# Designing a minibinder against molybdopterin synthase

The target is the molybdopterin synthase catalytic subunit from Alphaproteobacteria.

Target sequence: MKIIFQTGELNVEKMLESFTSKNRNSGAVISFLGKVRPLRNKKKIMSMDIEIYEEMALYQTKIAIRSLLKKFKIHDYLIMHRYGNLKPGEIIIFVVVASEHRKEGFTFIQDIVLYFKKKITFWKKENYAQSSKWLDVQN

Starting binder: SEEEEEEEAEAIMEEVSALMPKIRKSHKKDESVRKSLEQIVQLLEQGKVREARKLARKLQARVEAQQ

Co-folded model of the target and the binder:
Amino acid sequence: MKIIFQTGELNVEKMLESFTSKNRNSGAVISFLGKVRPLRNKKKIMSMDIEIYEEMALYQTKIAIRSLLKKFKIHDYLIMHRYGNLKPGEIIIFVVVASEHRKEGFTFIQDIVLYFKKKITFWKKENYAQSSKWLDVQN
Amino acid sequence: SEEEEEEEAEAIMEEVSALMPKIRKSHKKDESVRKSLEQIVQLLEQGKVREARKLARKLQARVEAQQ
């Protein structure tokens, strides 16, 4: 069970293969990939900057997972999130979960992705040809 | 009690999280803020909740003074 924040590219294929092999006894393996979109409101995104305070983000993520693990029986998980400068089409987040049945795995991934969107302190800036826009942070 | 300390730890993190929009408005990378956040988290992970609260209040005062 790991939570990783890094600036470097995510090797999703190798990580998914390794995770699946490690969890042979799980009836379900479910993954989510979040990517940098190429367009917003018909404008081309040239890049995205993601800033974090890594220890704070890790602590917040651990608290969220602890809460979810009280609600759902999960065999294993891997959460990887990038920060730094990303290009359109690059993977921002990779989440994979192993569970006995698909329902708890789907719910776990849905809840974690929502938590990252609403609660984890990320600053995301979309860069366009002649402007930039900071996306909403937590309310 | 243990329950009270956990509740206070959650409150500290909620209050620190609420400061982030103000920190972000400066658009400045502030090493002092980064170190303060790192220390607060480390203290919370060690169960040193009272010390973490003291640092969180200092961070809040510093951030508010910069507005």
């Amino acid at each position: 069970m790991k939570i990783i924040f890094q600036t470097g590219e995510l090797n999703v294929e190798k990580m998914l293969e390794s995770f699946t092999s490690k969890n042979r006894n799980s009836g379900a393996v479910i993954s989510f990939l979040g990517k940098v979109r190429p367009l917003r409101n018909k404008k081309k995104i040239m890049s995205m900057d993601i800033e974090i305070y890594e220890e704070m983000a890790l602590y917040q993520t651990k608290i969220a997972i602890r809460s979810l693990l009280k609600k759902f029986k999960i065999h294993d998980y891997l959460i990887m999130h990038r920060y730094g400068n990303l290009k359109p089409g690059e993977i921002i987040i990779f989440v994979v979960v192993a569970s006995e049945h698909r329902k708890e795995g789907f719910t776990f991934i849905q809840d974690i992705v929502l938590y990252f969107k609403k609660k984890i302190t990320f600053w995301k800036k979309e860069n366009y040809a002649q402007s930039s826009k900071w996306l909403d942070v937590q309310n | 009690s243990e329950e009270e300390e956990e509740e206070e730890a959650e409150a500290i993190m909620e209050e620190v999280s609420a400061l982030m929009p103000k920190i972000r408005k400066s658009h400045k990378k502030d090493e002092s803020v980064r170190k303060s956040l790192e220390q607060i988290v480390q203290l919370l992970e060690q169960g040193k909740v009272r010390e973490a609260r003291k640092l969180a209040r200092k961070l809040q005062a510093r951030v508010e003074a910069q507005q």

All structures and binding effects here come from computation, not from experiment.

## The binder's helices and loop

What happens when the binder takes the replacements E10->D/E38->W? The mutant scores level with the starting design, which remains the current lead. On helix 1, E10 has no steady partner, whereas D10 meets target I63 and forms a salt bridge with R66. On helix 2, W38 rests against target E55 and removes a close pairing of negative charges. Both changes look favorable, so the contacts do not explain the flat result.

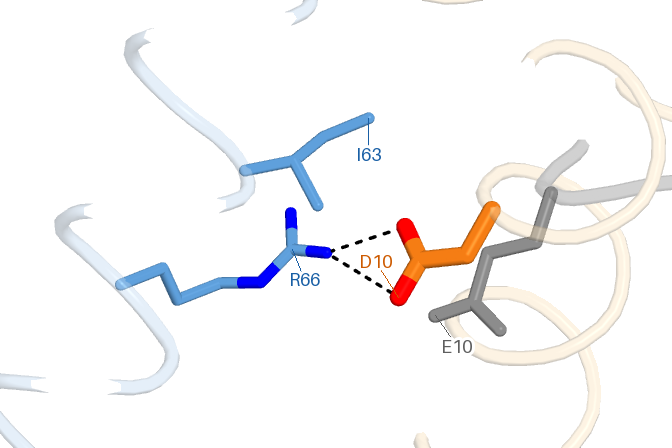
E10->D beside target I63 and R66, with the old side chain gray, the new one orange and target residues blue. Dashes in these pictures mark polar contacts in a single prediction; the discussion ignores those that don't recur across predictions.

How does K28->R/L37->I fare? Predicted binding is stronger, and this mutant becomes the current lead. In the binder's loop, K28 has no lasting contact, but R28 forms a salt bridge with target E51, lies against W123 and makes a backbone hydrogen bond with Y53. On helix 2, I37 touches target Y53 and M56, just as leucine does. Arginine's flat, charged tip suits a site where an acid adjoins aromatic rings, though this mutant cannot separate the two replacements.

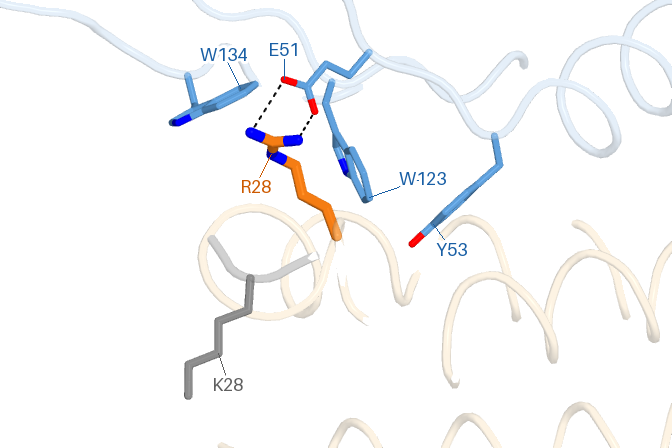
K28->R near target E51, Y53, W123 and W134, with the old binder laid onto the new pose.

What does R24->F do, late in helix 1? It scores above the current lead and is carried forward with R28 and I37. R24 lies against target W123 and W134 and hydrogen bonds to the backbone of L135. F24 gives up that bond, keeps both tryptophans and adds target V137. Some polar contacts elsewhere disappear too, which suggests that a ring's fit in this hydrophobic patch outweighs them.

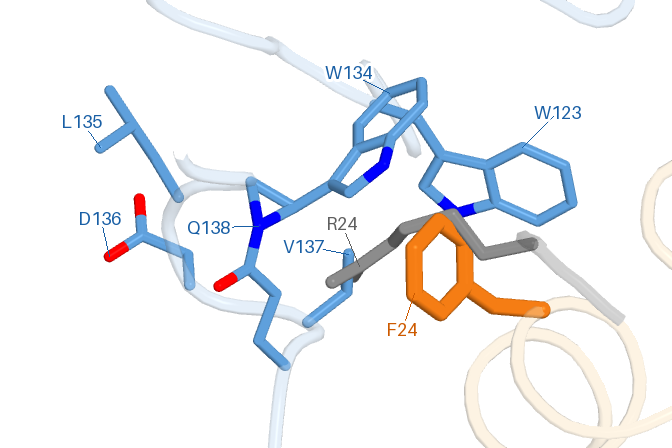
R24->F among target W123, W134, L135 and V137.

What about E10->F, earlier in the same helix? Predicted binding is essentially unchanged, so the replacement is not kept. In the current lead, E10 already touches target I63, and the larger ring finds no further partner. A salt bridge appears between binder E14 and target K119, with no evident net benefit.

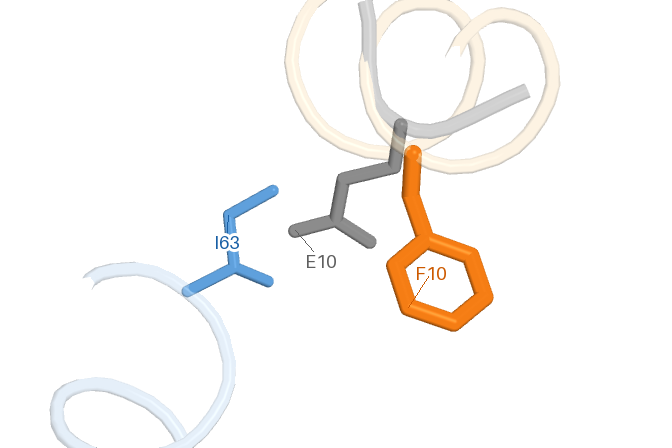
E10->F next to target I63.

## Helix 2 and the binder's periphery

How does V41->I/K54->R compare with the current lead? It scores below it and is dropped. On helix 2, valine and isoleucine both meet target E55, M56 and Y59, while position 54 on helix 3 has no steady contact in either form. Binder E10 also loses target I63. The extra carbon at 41 may crowd the interface, but the contacts alone do not show this.

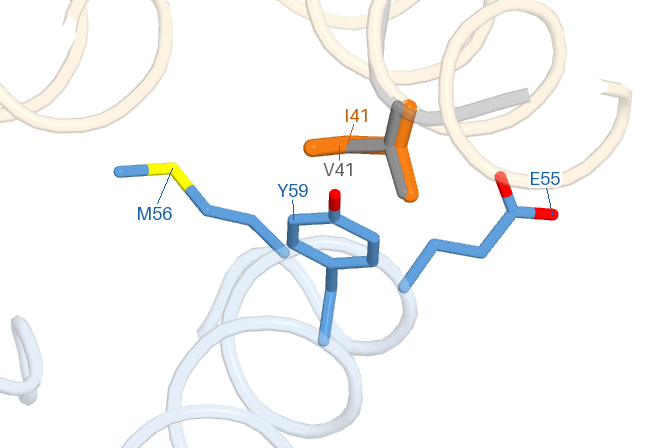
V41->I against target E55, M56 and Y59.

And the pair K35->Q/V41->I? Predicted binding is again weaker, and the current lead stays. Neither K35 nor Q35 on helix 2 engages the target, and I41 retains valine's neighbors. Since both mutants share I41 and their other replacements lie off the interface, added bulk at 41 is the likely cause, although it is never tested alone.

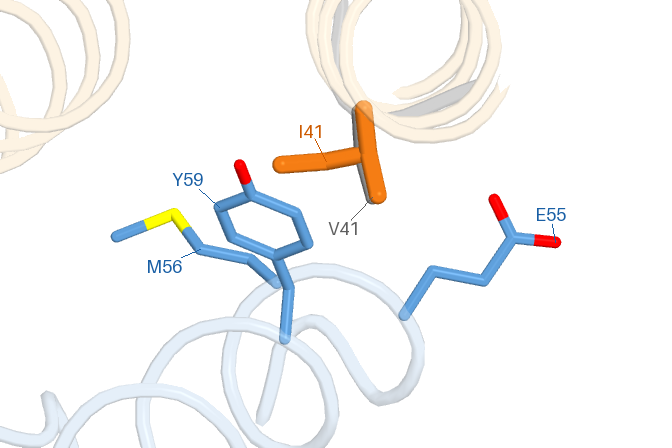
V41->I in the mutant carrying Q35, with target E55, M56 and Y59.

What is the effect of E3->D, near the start of helix 1? The mutant ties with the current lead and is set aside. Neither acid holds a contact with the target, so shortening the side chain while keeping its charge has little to alter.

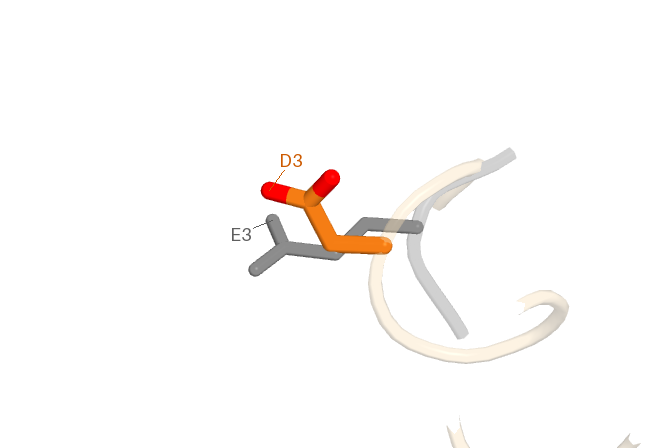
E3->D, with no target residue close enough to draw.

One turn along the helix, what does E6->L do? Predicted binding holds about steady, and the current lead keeps E6. Unlike that unengaged glutamate, L6 reaches target R66, whose long side chain offers some nonpolar surface. Salt bridges also form from binder E10 to target R66 and from binder E45 to target K62. These additions may be too exposed to water to contribute much.

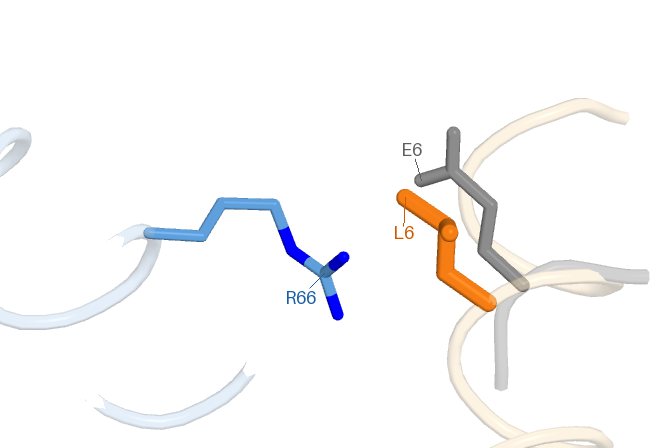
E6->L beside target R66.

## The target's tryptophans and the surface around M56

What follows from F24->I/I37->V? This mutant scores far below the current lead and is discarded. I24 still touches target W123 and V137 but loses W134, while V37 keeps target Y53 and M56. Binder I23 and R28 also lose their respective contacts with target W123 and W134, although binder H27 now reaches W134. Smaller side chains probably cover this hydrophobic surface less well, but the loss cannot be assigned to either replacement.

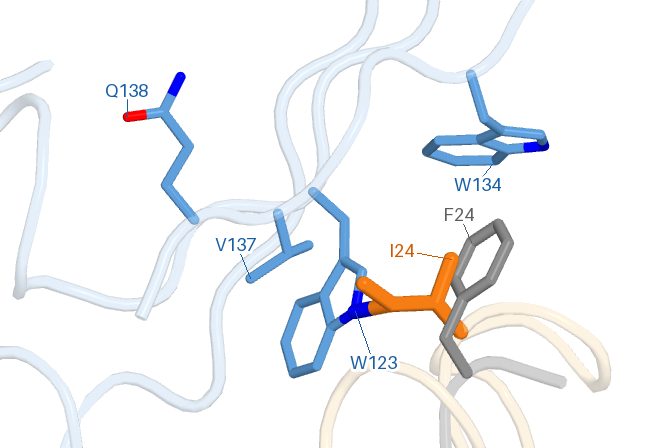
F24->I with target W123, W134, V137 and Q138.

How does the binder respond to R28->E/V41->A? Predicted binding is much weaker, and neither replacement is kept. E28 loses arginine's salt bridge with target E51 and its contacts with W123 and W134, while A41 only grazes target E55, M56 and Y59. Binder F24 also slips off target W134. Repulsion from E51 and a gap at 41 are both plausible causes that this mutant cannot tell apart.

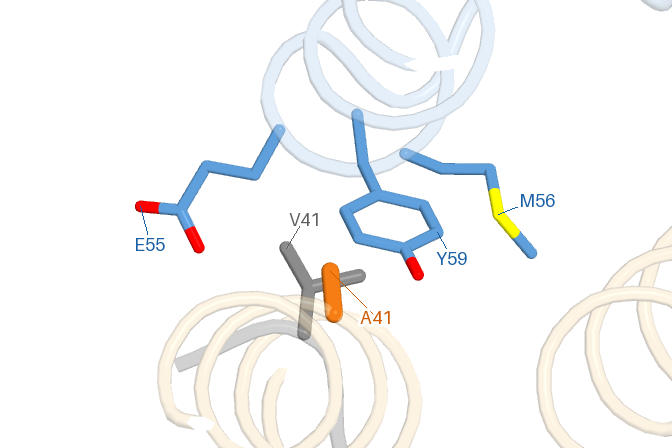
V41->A facing target E55, M56 and Y59.

Where does R28->G/E45->R land? It falls far below the current lead, which is retained. On helix 2, R45 lies against target Y59 as E45 does, but G28 only brushes target E51, Y53 and W123. The binder shifts, and its M20 and I23 leave target W123. Glycine may remove an anchor and loosen the loop, while a positive charge at 45 may sit poorly near target K62.

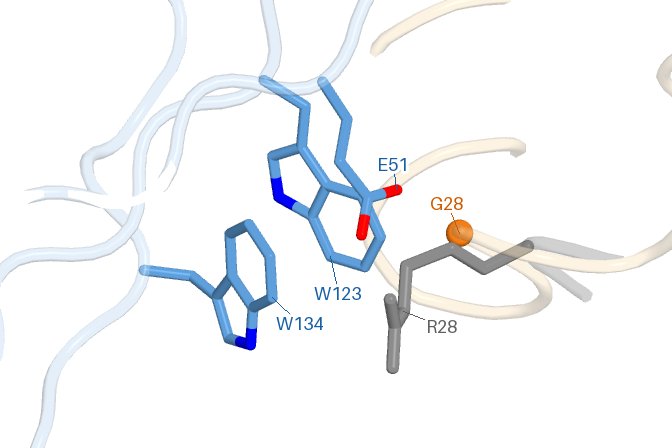
R28->G near target E51, W123 and W134.

What does V41->A do by itself? It scores about the same as the current lead, so V41 stays. Alanine keeps target E55 and M56 but loses Y59, and binder E38 gains hydrogen bonds to the backbone of target E54 and E55, perhaps in compensation. Because a smaller residue is tolerated here, the large loss with R28->E/V41->A probably comes mainly from E28.

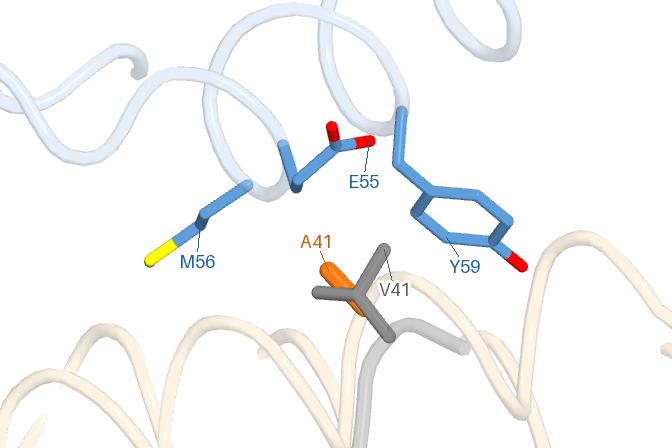
V41->A alone, with target E55, M56 and Y59.

Does K25->R, at the end of helix 1, change predicted binding? Not appreciably, and it is not carried forward. Neither side chain settles against the target, although binder E45 gains a salt bridge with target K62. The same exchange creates contacts at position 28, so arginine's value seems to depend on having partners within reach.

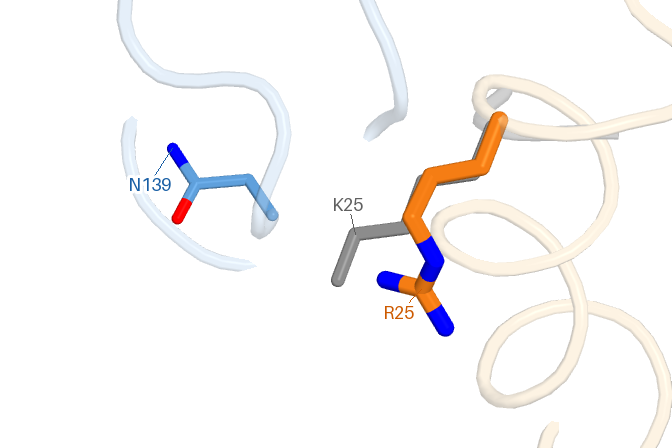
K25->R with target N139.

What comes of V16->Y/I37->L? Predicted binding is far weaker, and the current lead stands. Before the change, V16 on helix 1 lightly touches target M56, and I37 meets target Y53 and M56. The mutant cannot be placed reliably on the target, so its contacts are unknown. Since the starting design accommodates L37, the bulky tyrosine is the likelier cause, though it is not isolated.

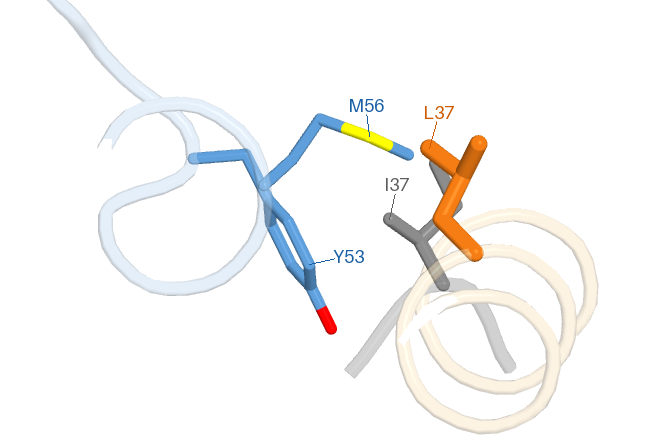
I37->L beside target Y53 and M56.

## The target helix around I63

What happens with E6->L/E10->F together? The mutant scores above the current lead and takes its place, keeping both replacements. Previously, E6 has no steady partner and E10 touches only target I63. Now L6 lies across target I63, R66 and S67, while F10 reaches I63, A64, S67 and Y115. Binder A9 also meets target Y59, and binder E14 and E45 form salt bridges with target K119 and K62, respectively.

Each replacement alone makes no clear difference in the same background, so the predicted gain needs the pair. Sitting one turn apart, they probably form a continuous hydrophobic ridge that seats this end of helix 1.

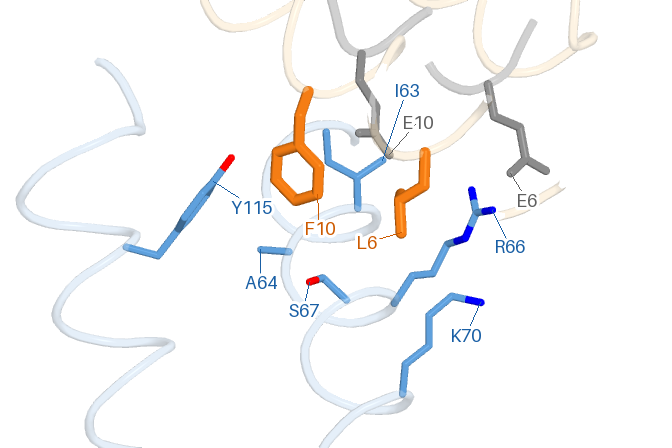
E6->L and E10->F against target I63, A64, R66, S67, K70 and Y115.

## The loop facing target E51

How does R28->I fare? Predicted binding weakens, so R28 stays. Isoleucine touches target E51 and makes a backbone hydrogen bond with Y53, but it cannot form the salt bridge and misses W123 and W134. Binder I23 also loses target W123, and binder F24 loses target V137. A short, branched hydrophobe apparently lacks the reach and charge this site favors.

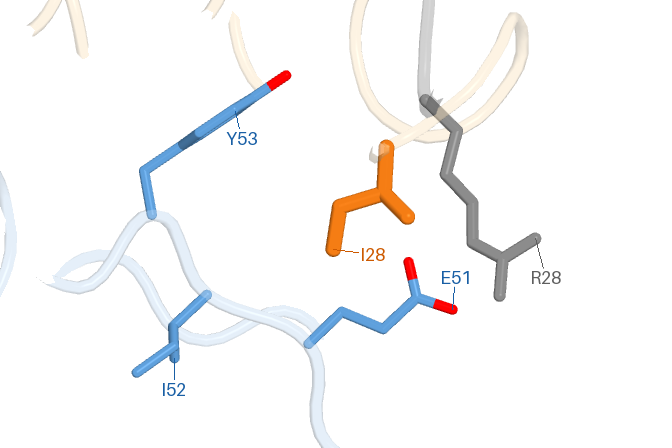
R28->I near target E51, I52 and Y53, with the old binder laid onto the new pose.

What results from L6->E/R28->K? The mutant scores far below the current lead and is dropped. E6 gives up leucine's contacts and merely skims target K70, while K28 holds none of arginine's partners. The binder shifts, and its F10 loses target A64 and S67. This fits the idea that F10 needs L6, and suggests that positive charge alone is insufficient at 28, though the two effects are not separated.

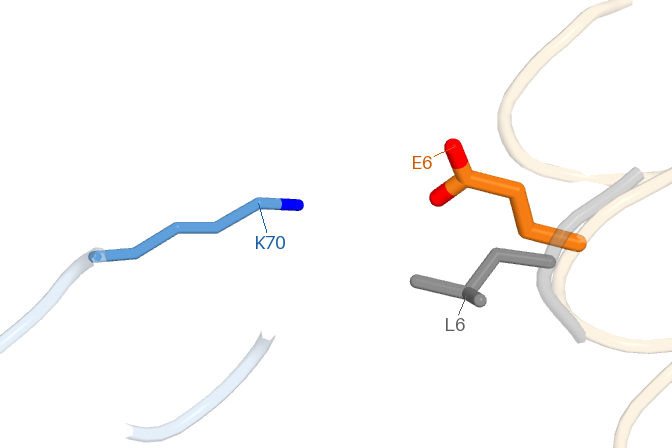
L6->E near target K70, with the old binder laid onto the new pose.

What is the net effect of E2->Y/R28->E? Predicted binding is weaker, and the current lead is unchanged. At the tip of helix 1, E2 only grazes target R66 and K70, whereas Y2 rests against both and hydrogen bonds to R66. E28 again loses target E51, W123 and W134. The loss at the loop probably outweighs any benefit from tyrosine, whose own effect is unknown.

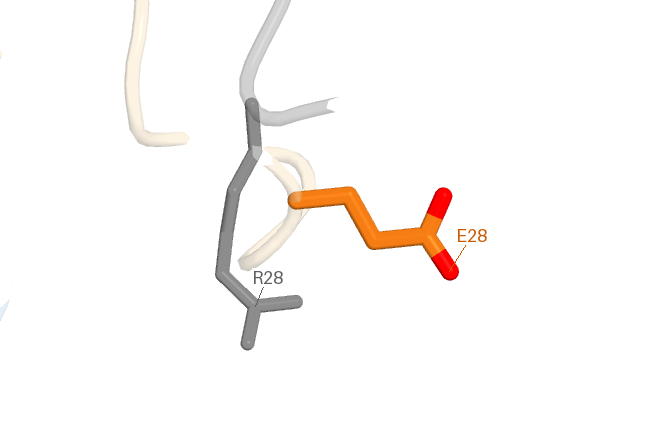
R28->E, with the old binder laid onto the new pose and no target residue close enough to draw.

How does R28->M compare? It scores below the current lead and is not kept. Methionine is long and flexible, yet it only brushes target Y53, losing the salt bridge and both tryptophans. Binder I23 also leaves target W123. Across the residues tried at 28, the best explanation is that arginine alone combines length, positive charge and a flat end that can lie against aromatic rings.

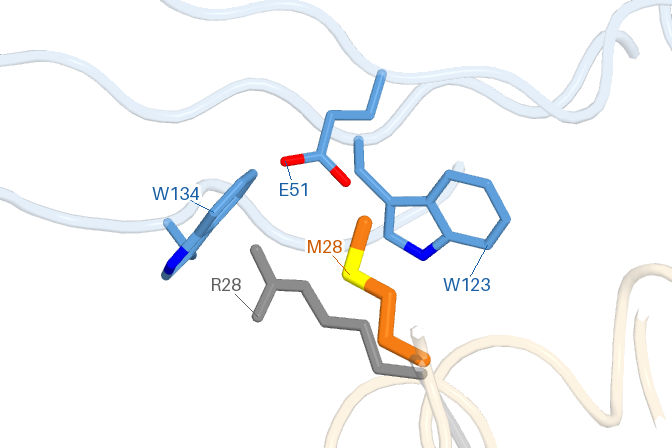
R28->M with target E51, W123 and W134.

## The whole interface

The best design carries E6->L/E10->F/R24->F/K28->R/L37->I. Its predicted binding is far stronger than that of the starting design, and its interface is modelled with confidence.

Final binder: SEEEELEEAFAIMEEVSALMPKIFKSHRKDESVRKSIEQIVQLLEQGKVREARKLARKLQARVEAQQ

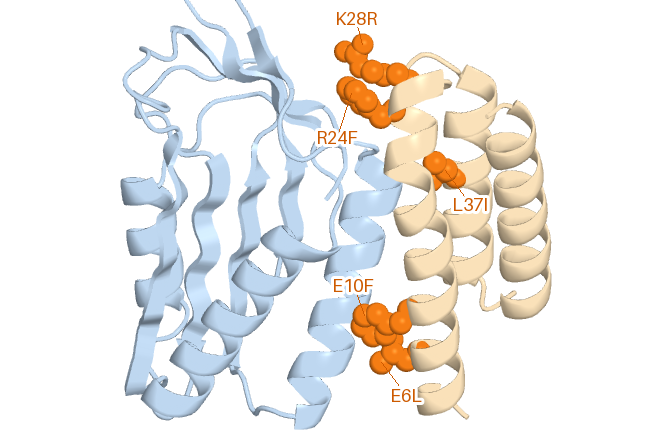
The final complex, with the target pale blue, the binder pale orange and side chains that differ from the start as orange spheres.

The predictions favor a binder anchored at both ends of helix 1. At one end, leucine at 6 and phenylalanine at 10 work as a hydrophobic pair around target I63. At the other, an aromatic ring at 24 covers target W123, W134 and V137, while arginine at 28 links the tryptophans to target E51.

Between them, binder M13, V16, M20, I37, V41 and L44 supply nonpolar surface against target Y53, M56 and Y59. Binder S17, E14 and E45 add polar contacts with target Q60, K119 and K62, respectively. Several of these positions are never varied, so their roles rest on the modelled structure alone.

The predictions argue against replacing R28, even with lysine, and against splitting the pair at 6 and 10. With less certainty, since the replacements come in pairs, they also disfavor shrinking 24 and 37 or enlarging 16 and 41. Conservative replacements off the interface, as at 3 and 25, offer no predicted gain.